The target is the sensor histidine kinase TmoS from Planctomycetia, possibly a single domain of it: MSAIDLPMIKLPAPAPKSRRAKHEVLWVDDDPNLTAAYARRLLRRSFHVTPASDGMQGYWLTLMNRPDVIVTDLRMPRWEGQDLLECLQENQATAGIPTIVLSGYANQAKGYGLAAKNVVAVLQKPVDFKVLEAVLRRCVS

The starting binder is a nanobody, numbered sequentially along its chain and not by an antibody scheme: QVQLVESGGGLVQAGGSLRLSCAASGSDLSEYTVGWYRQAPGKQRELVAAINSLDNTLYADSVKGRFTLSRDNAKNTVYLQMNSLKPEDTAVYYCNVPDVYNYWGQGTQVTVSS

Computed backbone of the complex, before any changes:
Amino acid sequence: MSAIDLPMIKLPAPAPKSRRAKHEVLWVDDDPNLTAAYARRLLRRSFHVTPASDGMQGYWLTLMNRPDVIVTDLRMPRWEGQDLLECLQENQATAGIPTIVLSGYANQAKGYGLAAKNVVAVLQKPVDFKVLEAVLRRCVS
Amino acid sequence: QVQLVESGGGLVQAGGSLRLSCAASGSDLSEYTVGWYRQAPGKQRELVAAINSLDNTLYADSVKGRFTLSRDNAKNTVYLQMNSLKPEDTAVYYCNVPDVYNYWGQGTQVTVSS
């Protein structure tokens, strides 16, 4: 059980427009070097990436910052991606944020019950950058 | 490249106060959501408080009303004022900045004796 009782309807104001001139991506993954590598490439494509190391951090960063799109790994040592997805869907303020799921087991992703409306793609790791960018563009267009 | 240095921890009696500081180099803290986490022996790391770039704050229920987060942008520093400390607040406290990398400090020990 989370030690944090976050208000479900109480979201911070979004950042000023100058801070949101680029598209905002929250990337939830416990591999910091992988996340940083994608972040550097995506910045050149007008996507700013904020990293989160687990689902708990991902959820409160979503509440605090309201990203345009979430990218999340399914397997993490704490608060797996499925737990994060459930929390996002249960909160009306976050349920509309498009989410891309990364999995090493893409053909088994359907076994995790990923029928959530805000999951717009499931991509198999390692993810082709052109594919990732194309999906991200659809989420923010 | 980014370095975070926590300070202000120590030994204090229950009911006492401490102020933790998180000073950064290589990153402008005013542009990021800065978080304080803690980890007690045998427990998982948990969020204590966070402050975003608009100075909106979030607190764990266990610390609401006792802890106050603030920012001094001129010093590139975030503070956690901890009042009415309890033995269950005993933990290593970590500062976090989710820049390109998810940066963490080395931690500062807070010990609250009864």

The site centres on a target helix bearing Gln57, Trp60, Leu61, Met64 and Asn65. The nanobody's framework, CDR1 and CDR2 gather around this helix, and CDR2 also reaches the target's proline-rich N-terminal stretch. CDR3 lies between target Gln57, a strand carrying Thr50 and Pro51, and a second helix at Ala36. All structures and binding outcomes here are predictions, with no measured affinity behind them. Each variant is compared with its parent, the best design so far.

The first variant changes serine 53 to tyrosine and leucine 54 to serine in CDR2, with aspartate 99 to serine and asparagine 102 to leucine in CDR3. Computed binding drops sharply, and no reliable complex emerges. In the parent, Leu54 rests against target Pro16 and Asn102 hydrogen-bonds to target Gln57. Serine offers less nonpolar surface and a leucine side chain cannot hydrogen-bond, but no swap can be blamed individually.

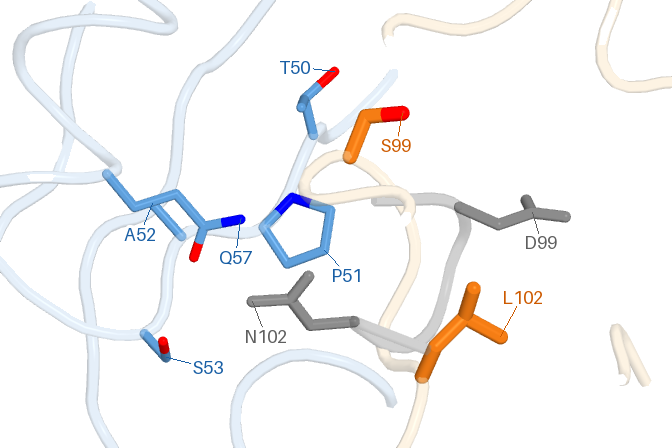
Asparagine 102 to leucine and aspartate 99 to serine, overlaid on the parent's pose near target Pro51 and Gln57, with old side chains gray, new ones orange and target residues blue. Only one of the repeated predictions is pictured each time, with dashes for its possible hydrogen bonds; the discussion ignores those that don't recur across predictions.

Asparagine 102 to aspartate, made alone, ranks far worse and leaves the pose uncertain. Aspartate keeps the shape that fits against target Pro51, but trades a hydrogen-bond donor for a negative charge. A neutral amide probably suits the surroundings of target Gln57 better.

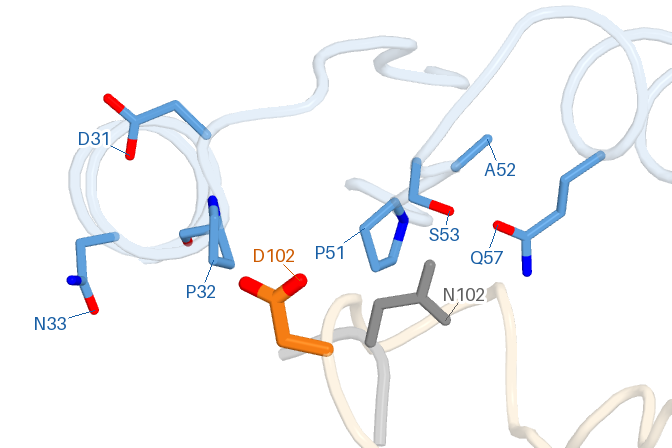
Asparagine 102 to aspartate, overlaid on the parent's pose near target Pro51, Ser53 and Gln57.

With proline 98 to serine in CDR3, the modelled interaction gets stronger. Proline lies against target Thr50, Pro51 and Leu61, whereas serine hydrogen-bonds to the backbone of Pro51. Binder Asp99 gains a hydrogen bond to target His48, while binder Val100 leaves Ala36. In this setting, the new polar contacts seem to outweigh the lost packing. The variant becomes the parent.

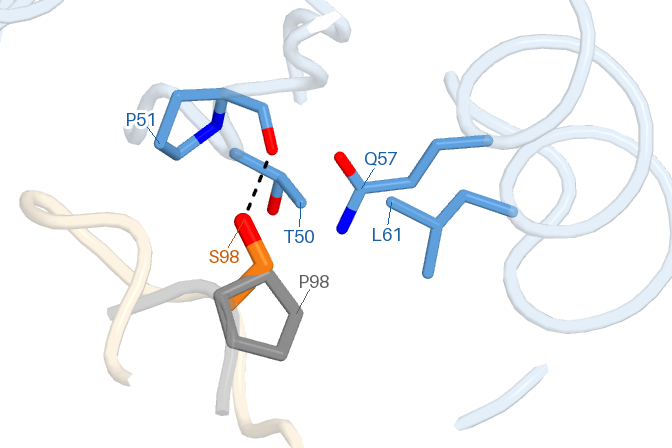
Proline 98 to serine, with target Thr50, Pro51 and Leu61.

Changing asparagine 56 to glycine in CDR2 raises computed binding again. Both residues only graze target Pro12 and Met64, so the differences lie elsewhere. Binder Asn52 gains a hydrogen bond to the backbone of target Ala13 and binder Asp99 forms a salt bridge with Arg20, although binder Leu58 loses touch with Ile9. Removing a polar side chain that contributes little may let the loop settle differently. Gly56 is carried forward.

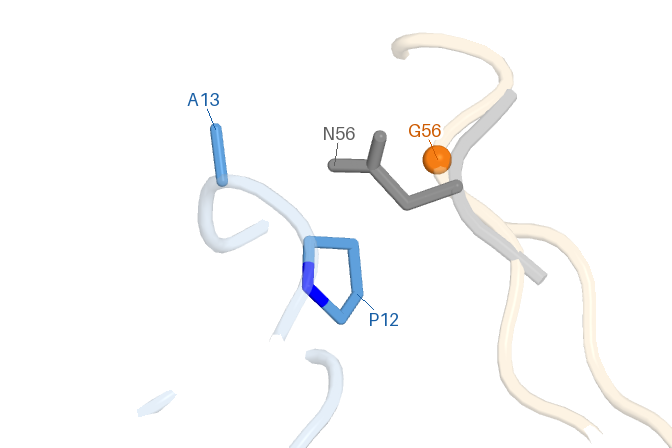
Asparagine 56 to glycine, beside target Pro12 and Ala13.

Returning serine 98 to proline gives a variant predicted to bind more weakly. The ring regains its contacts with target Thr50, Pro51 and Leu61, and nearby packing grows. However, the hydrogen bond to the Pro51 backbone disappears, as do those from binder Asp99 to His48 and from binder Tyr101 to Arg40. This arrangement of CDR3 apparently benefits more from those bonds, and Ser98 stays.

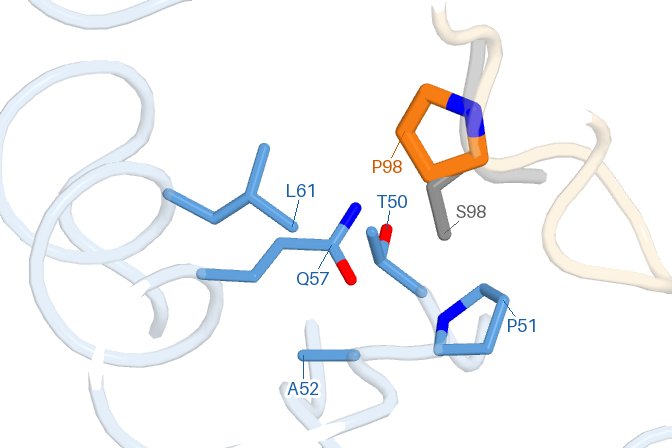
Serine 98 to proline, with target Thr50, Pro51 and Leu61.

Asparagine 102 to methionine also ranks worse. Methionine spreads over target Pro51, Ala52 and Ser53 but gives up the hydrogen bond to Gln57, which binder Tyr37 now engages. The extra surface contact seems a poor substitute for a small polar group here.

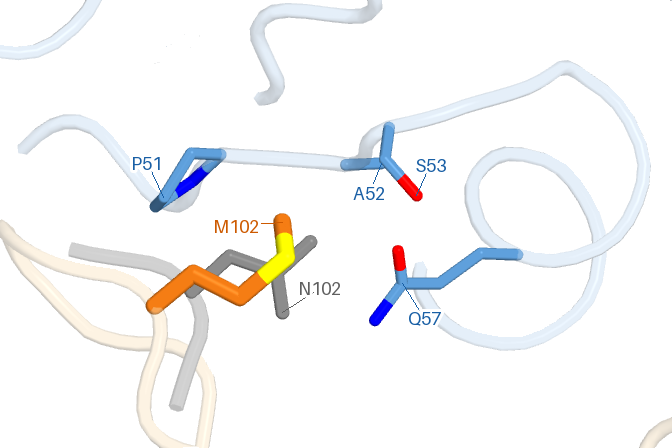
Asparagine 102 to methionine, against target Pro51, Ala52 and Ser53, near Gln57.

The next variant combines threonine 33 to isoleucine in CDR1 with aspartate 99 to glutamate, valine 100 to lysine and tyrosine 101 to phenylalanine in CDR3. The modelled interaction becomes far weaker, with no dependable pose. The swaps remove the hydroxyls through which Thr33 bonds to target Asn65 and Tyr101 to Arg40. They also lengthen the acid facing target Arg20 and His48, and add a charge where Val100 pairs with the backbone of target Val49. Any of these could contribute.

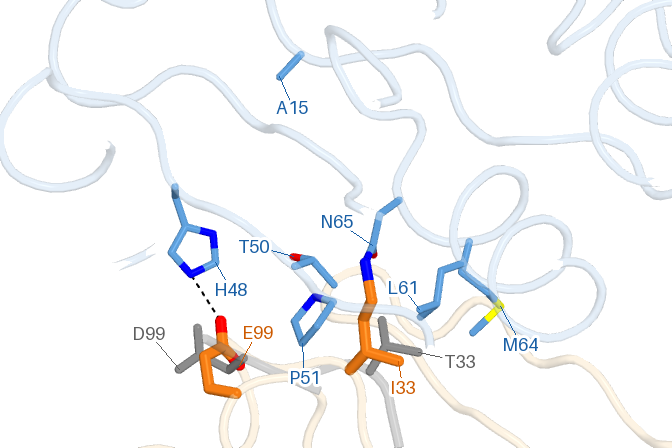
Threonine 33 to isoleucine and aspartate 99 to glutamate, with target His48, Leu61, Met64 and Asn65.

When threonine 33 to tyrosine is the only swap, computed binding goes down. The ring covers target Leu61 as well as Met64, but the hydrogen bond to Asn65 is lost. In this parent, the added packing does not appear to repay that loss.

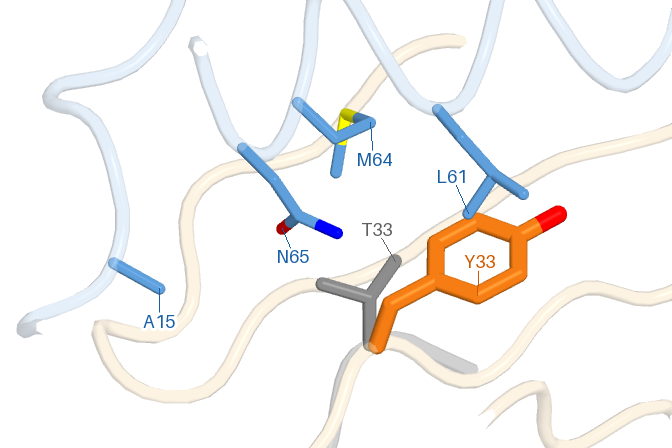
Threonine 33 to tyrosine, with target Leu61, Met64 and Asn65.

Serine 98 to aspartate ranks far worse, and the complex cannot be placed with confidence. A backbone carbonyl such as that of target Pro51 can accept a hydrogen bond from serine but not from a carboxylate. Holding a charge near target Leu61 is probably costly too.

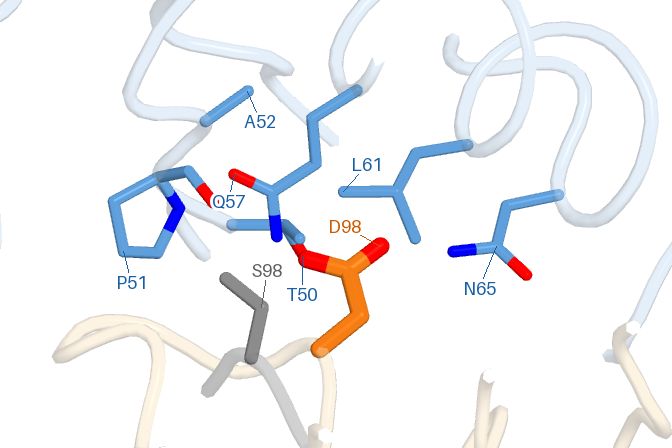
Serine 98 to aspartate, overlaid on the parent's pose near target Thr50, Pro51 and Leu61.

Asparagine 102 to aspartate, now made in the parent carrying Ser98 and Gly56, is predicted to bind more weakly. The loss is milder than before, and the hydrogen bond to target Gln57 survives. The contacts therefore do not explain the result, though the cost of partly burying a charge might.

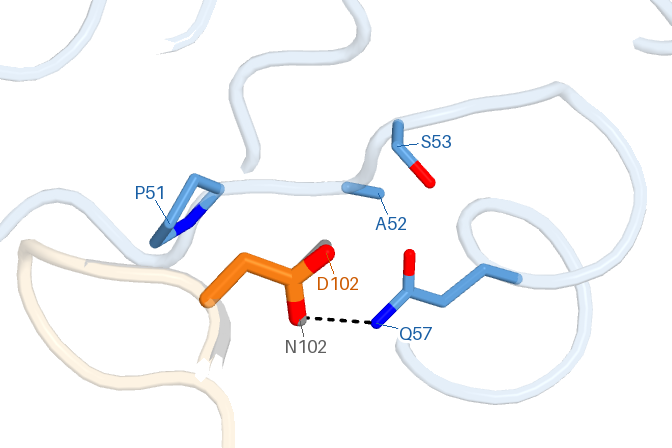
Asparagine 102 to aspartate, with target Pro51, Ser53 and Gln57.

With asparagine 96 to alanine in CDR3, computed binding falls steeply and no trustworthy pose remains. Asn96 hydrogen-bonds to target Gln57, which a methyl group cannot do. Because this is the only swap, it suggests that the amide is an anchor, although it may also help shape the loop.

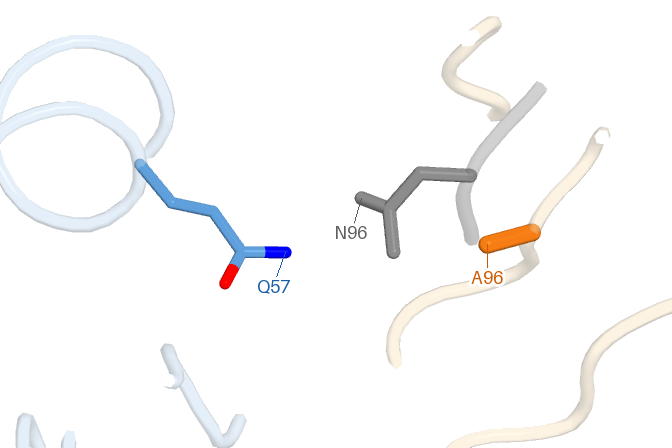
Asparagine 96 to alanine, opposite target Gln57.

Alanine 50 to tryptophan and glycine 56 to phenylalanine in CDR2 come together with serine 98 to lysine and asparagine 102 to glutamine in CDR3. The variant ranks far worse, without a credible complex. Every swap adds bulk. Tryptophan may not fit where Ala50 meets target Met64, and the longer CDR3 side chains may disturb the bonds to target Pro51 and Gln57, but these effects cannot be separated.

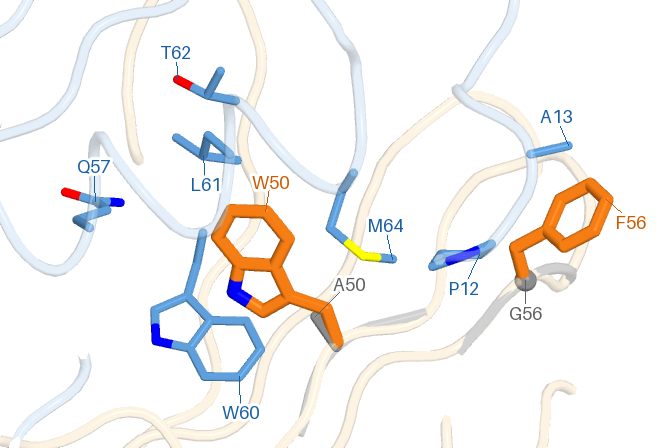
Alanine 50 to tryptophan and glycine 56 to phenylalanine, overlaid on the parent's pose near target Pro12, Trp60 and Met64.

Leucine 54 to valine in CDR2 leaves computed binding about level. Valine keeps the contact with target Pro16 and adds one with Ala13. Either branched nonpolar side chain seems adequate against this stretch, and the parent keeps its leucine.

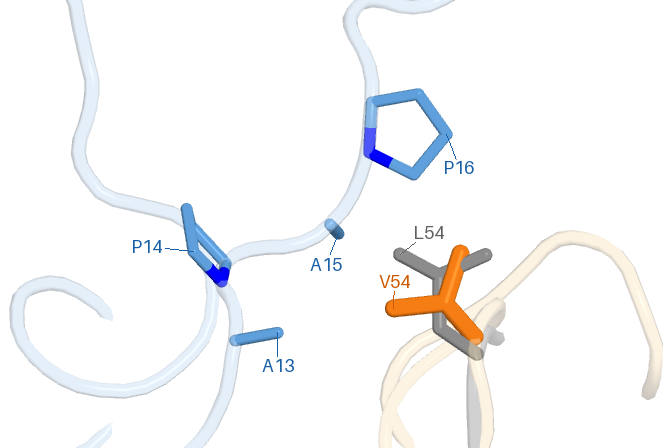
Leucine 54 to valine, beside target Ala13 and Pro16.

The modelled interaction gets weaker with leucine 58 to alanine, also in CDR2. Leucine reaches target Leu63 and Met64, whereas alanine touches Trp60 instead. The shorter side chain presumably leaves more of this hydrophobic face uncovered.

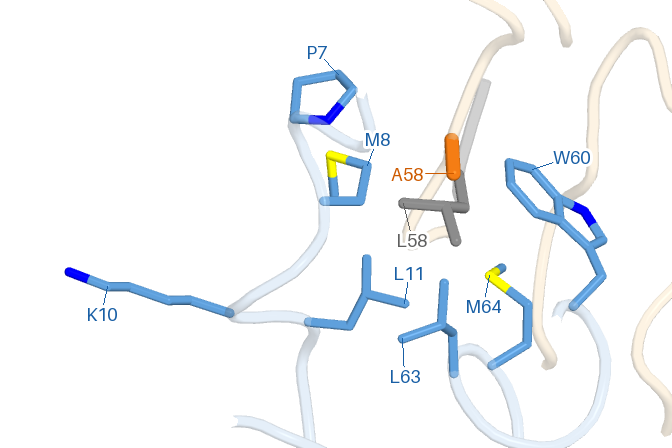
Leucine 58 to alanine, with target Trp60, Leu63 and Met64.

Another variant joins threonine 33 to tyrosine, glycine 56 to tyrosine, serine 98 to proline and tyrosine 101 to aspartate. It is predicted to bind more tightly and becomes the parent. The nanobody shifts on the target. Tyr33 covers target Leu61 and Met64, Tyr56 lies along Leu11 and Pro12, and Pro98 meets Thr50, Pro51 and Leu61. Asp101 only brushes target Arg40, giving up tyrosine's hydrogen bond there and its contact with Ala36.

In the framework, binder Tyr37 gains hydrogen bonds to target Asp54 and Gln57, and binder Leu47 reaches Met56. Contacts from binder Gln44 to Arg78, Ala50 to Met64 and Asn52 to Ala13 are lost. Tyr33 and Pro98 each rank worse alone, so their value probably depends on the accompanying swaps and the new pose. The gain can be credited only to the combination.

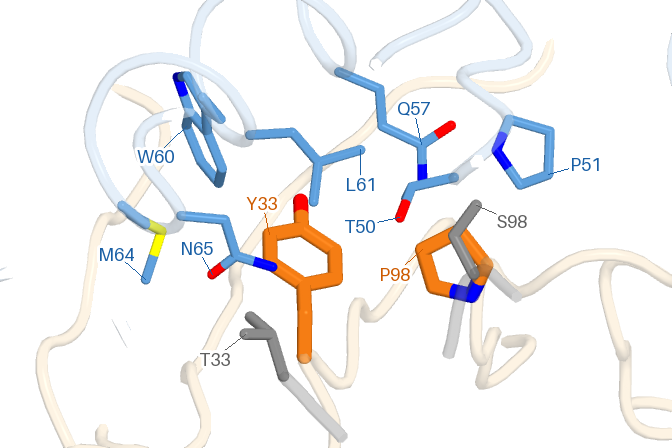
Threonine 33 to tyrosine and serine 98 to proline, with target Thr50, Pro51, Leu61 and Met64.

Tyrosine 33 to arginine, isoleucine 51 to alanine, aspartate 99 to arginine and asparagine 102 to threonine together send computed binding far down, leaving the pose unresolved. One arginine brings charge to target Leu61 and Met64, and the other replaces the acid bonded to His48. Threonine may miss target Ser53, now Asn102's partner. Binder Ile51 hardly meets the target but may support the nanobody's fold. The cause could lie in any of them.

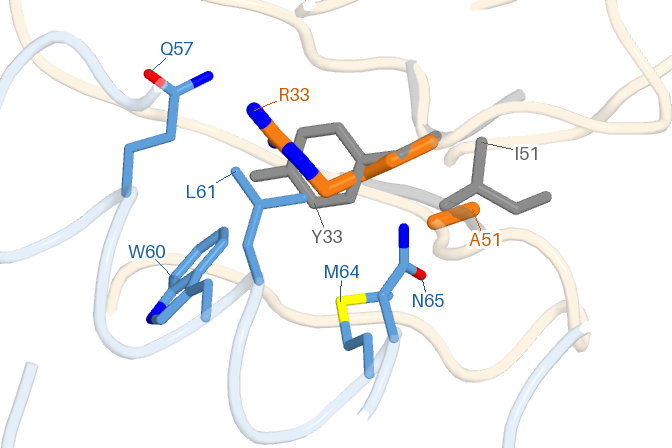
Tyrosine 33 to arginine and isoleucine 51 to alanine, overlaid on the parent's pose near target Trp60, Leu61 and Met64.

A variant with tyrosine 33 to leucine, tyrosine 59 to asparagine, valine 100 to isoleucine and aspartate 101 to serine ranks far worse, with no convincing placement. It removes the ring over target Leu61 and Met64 and enlarges the side chain against Ala39. Binder Tyr59 and Asp101 only skim target Trp60 and Arg40, respectively. These contacts do not clearly account for so large a loss.

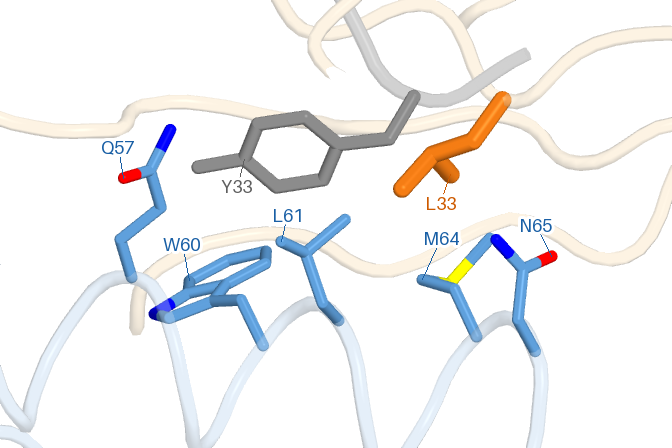
Tyrosine 33 to leucine, with target Trp60, Leu61 and Met64.

The best design overall is the variant that combines Tyr33, Tyr56, Pro98 and Asp101. It ranks far better than the start, and its modelled interface is confident. Since position 98 has returned to proline, it differs from the start only at 33, 56 and 101.

Its sequence is: QVQLVESGGGLVQAGGSLRLSCAASGSDLSEYYVGWYRQAPGKQRELVAAINSLDYTLYADSVKGRFTLSRDNAKNTVYLQMNSLKPEDTAVYYCNVPDVDNYWGQGTQVTVSS

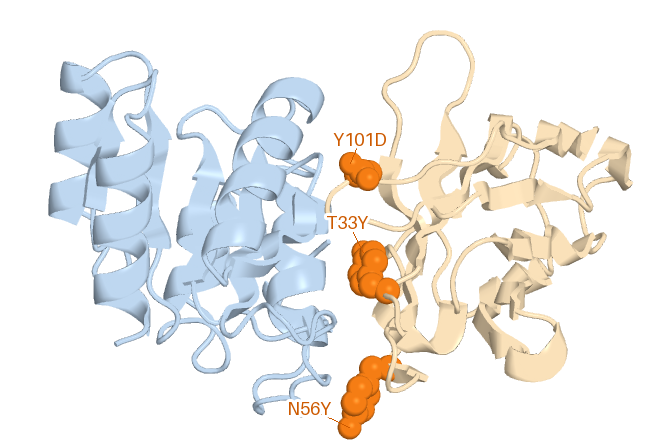
The final complex, with the target pale blue, the binder pale orange and side chains that differ from the start as orange spheres.

The predictions favor a binder that covers the hydrophobic face formed by target Trp60, Leu61 and Met64. Binder Leu47, a small Ala50 and a full-sized Leu58 do this, joined in the final pose by Tyr33. Tyr56 and a branched nonpolar residue at 54 extend the cover to the target's N-terminal stretch.

Beside that face, the predictions favor neutral hydrogen-bonding groups: binder Asn96 and Tyr37 toward target Gln57, and Asn102 toward Gln57 or Ser53, depending on the pose. Asp99 faces target His48 in each improved design, though it is never swapped alone. Position 98 depends on context, with serine preferred alongside Thr33 and Tyr101, and proline present in the final combination.

The swaps to avoid, on these predictions, are aspartate at 98 or 102, methionine at 102, and alanine at 58 or 96. Tyr33 and Pro98 are best kept together with Tyr56 and Asp101, the setting in which they form part of a gain in computed binding.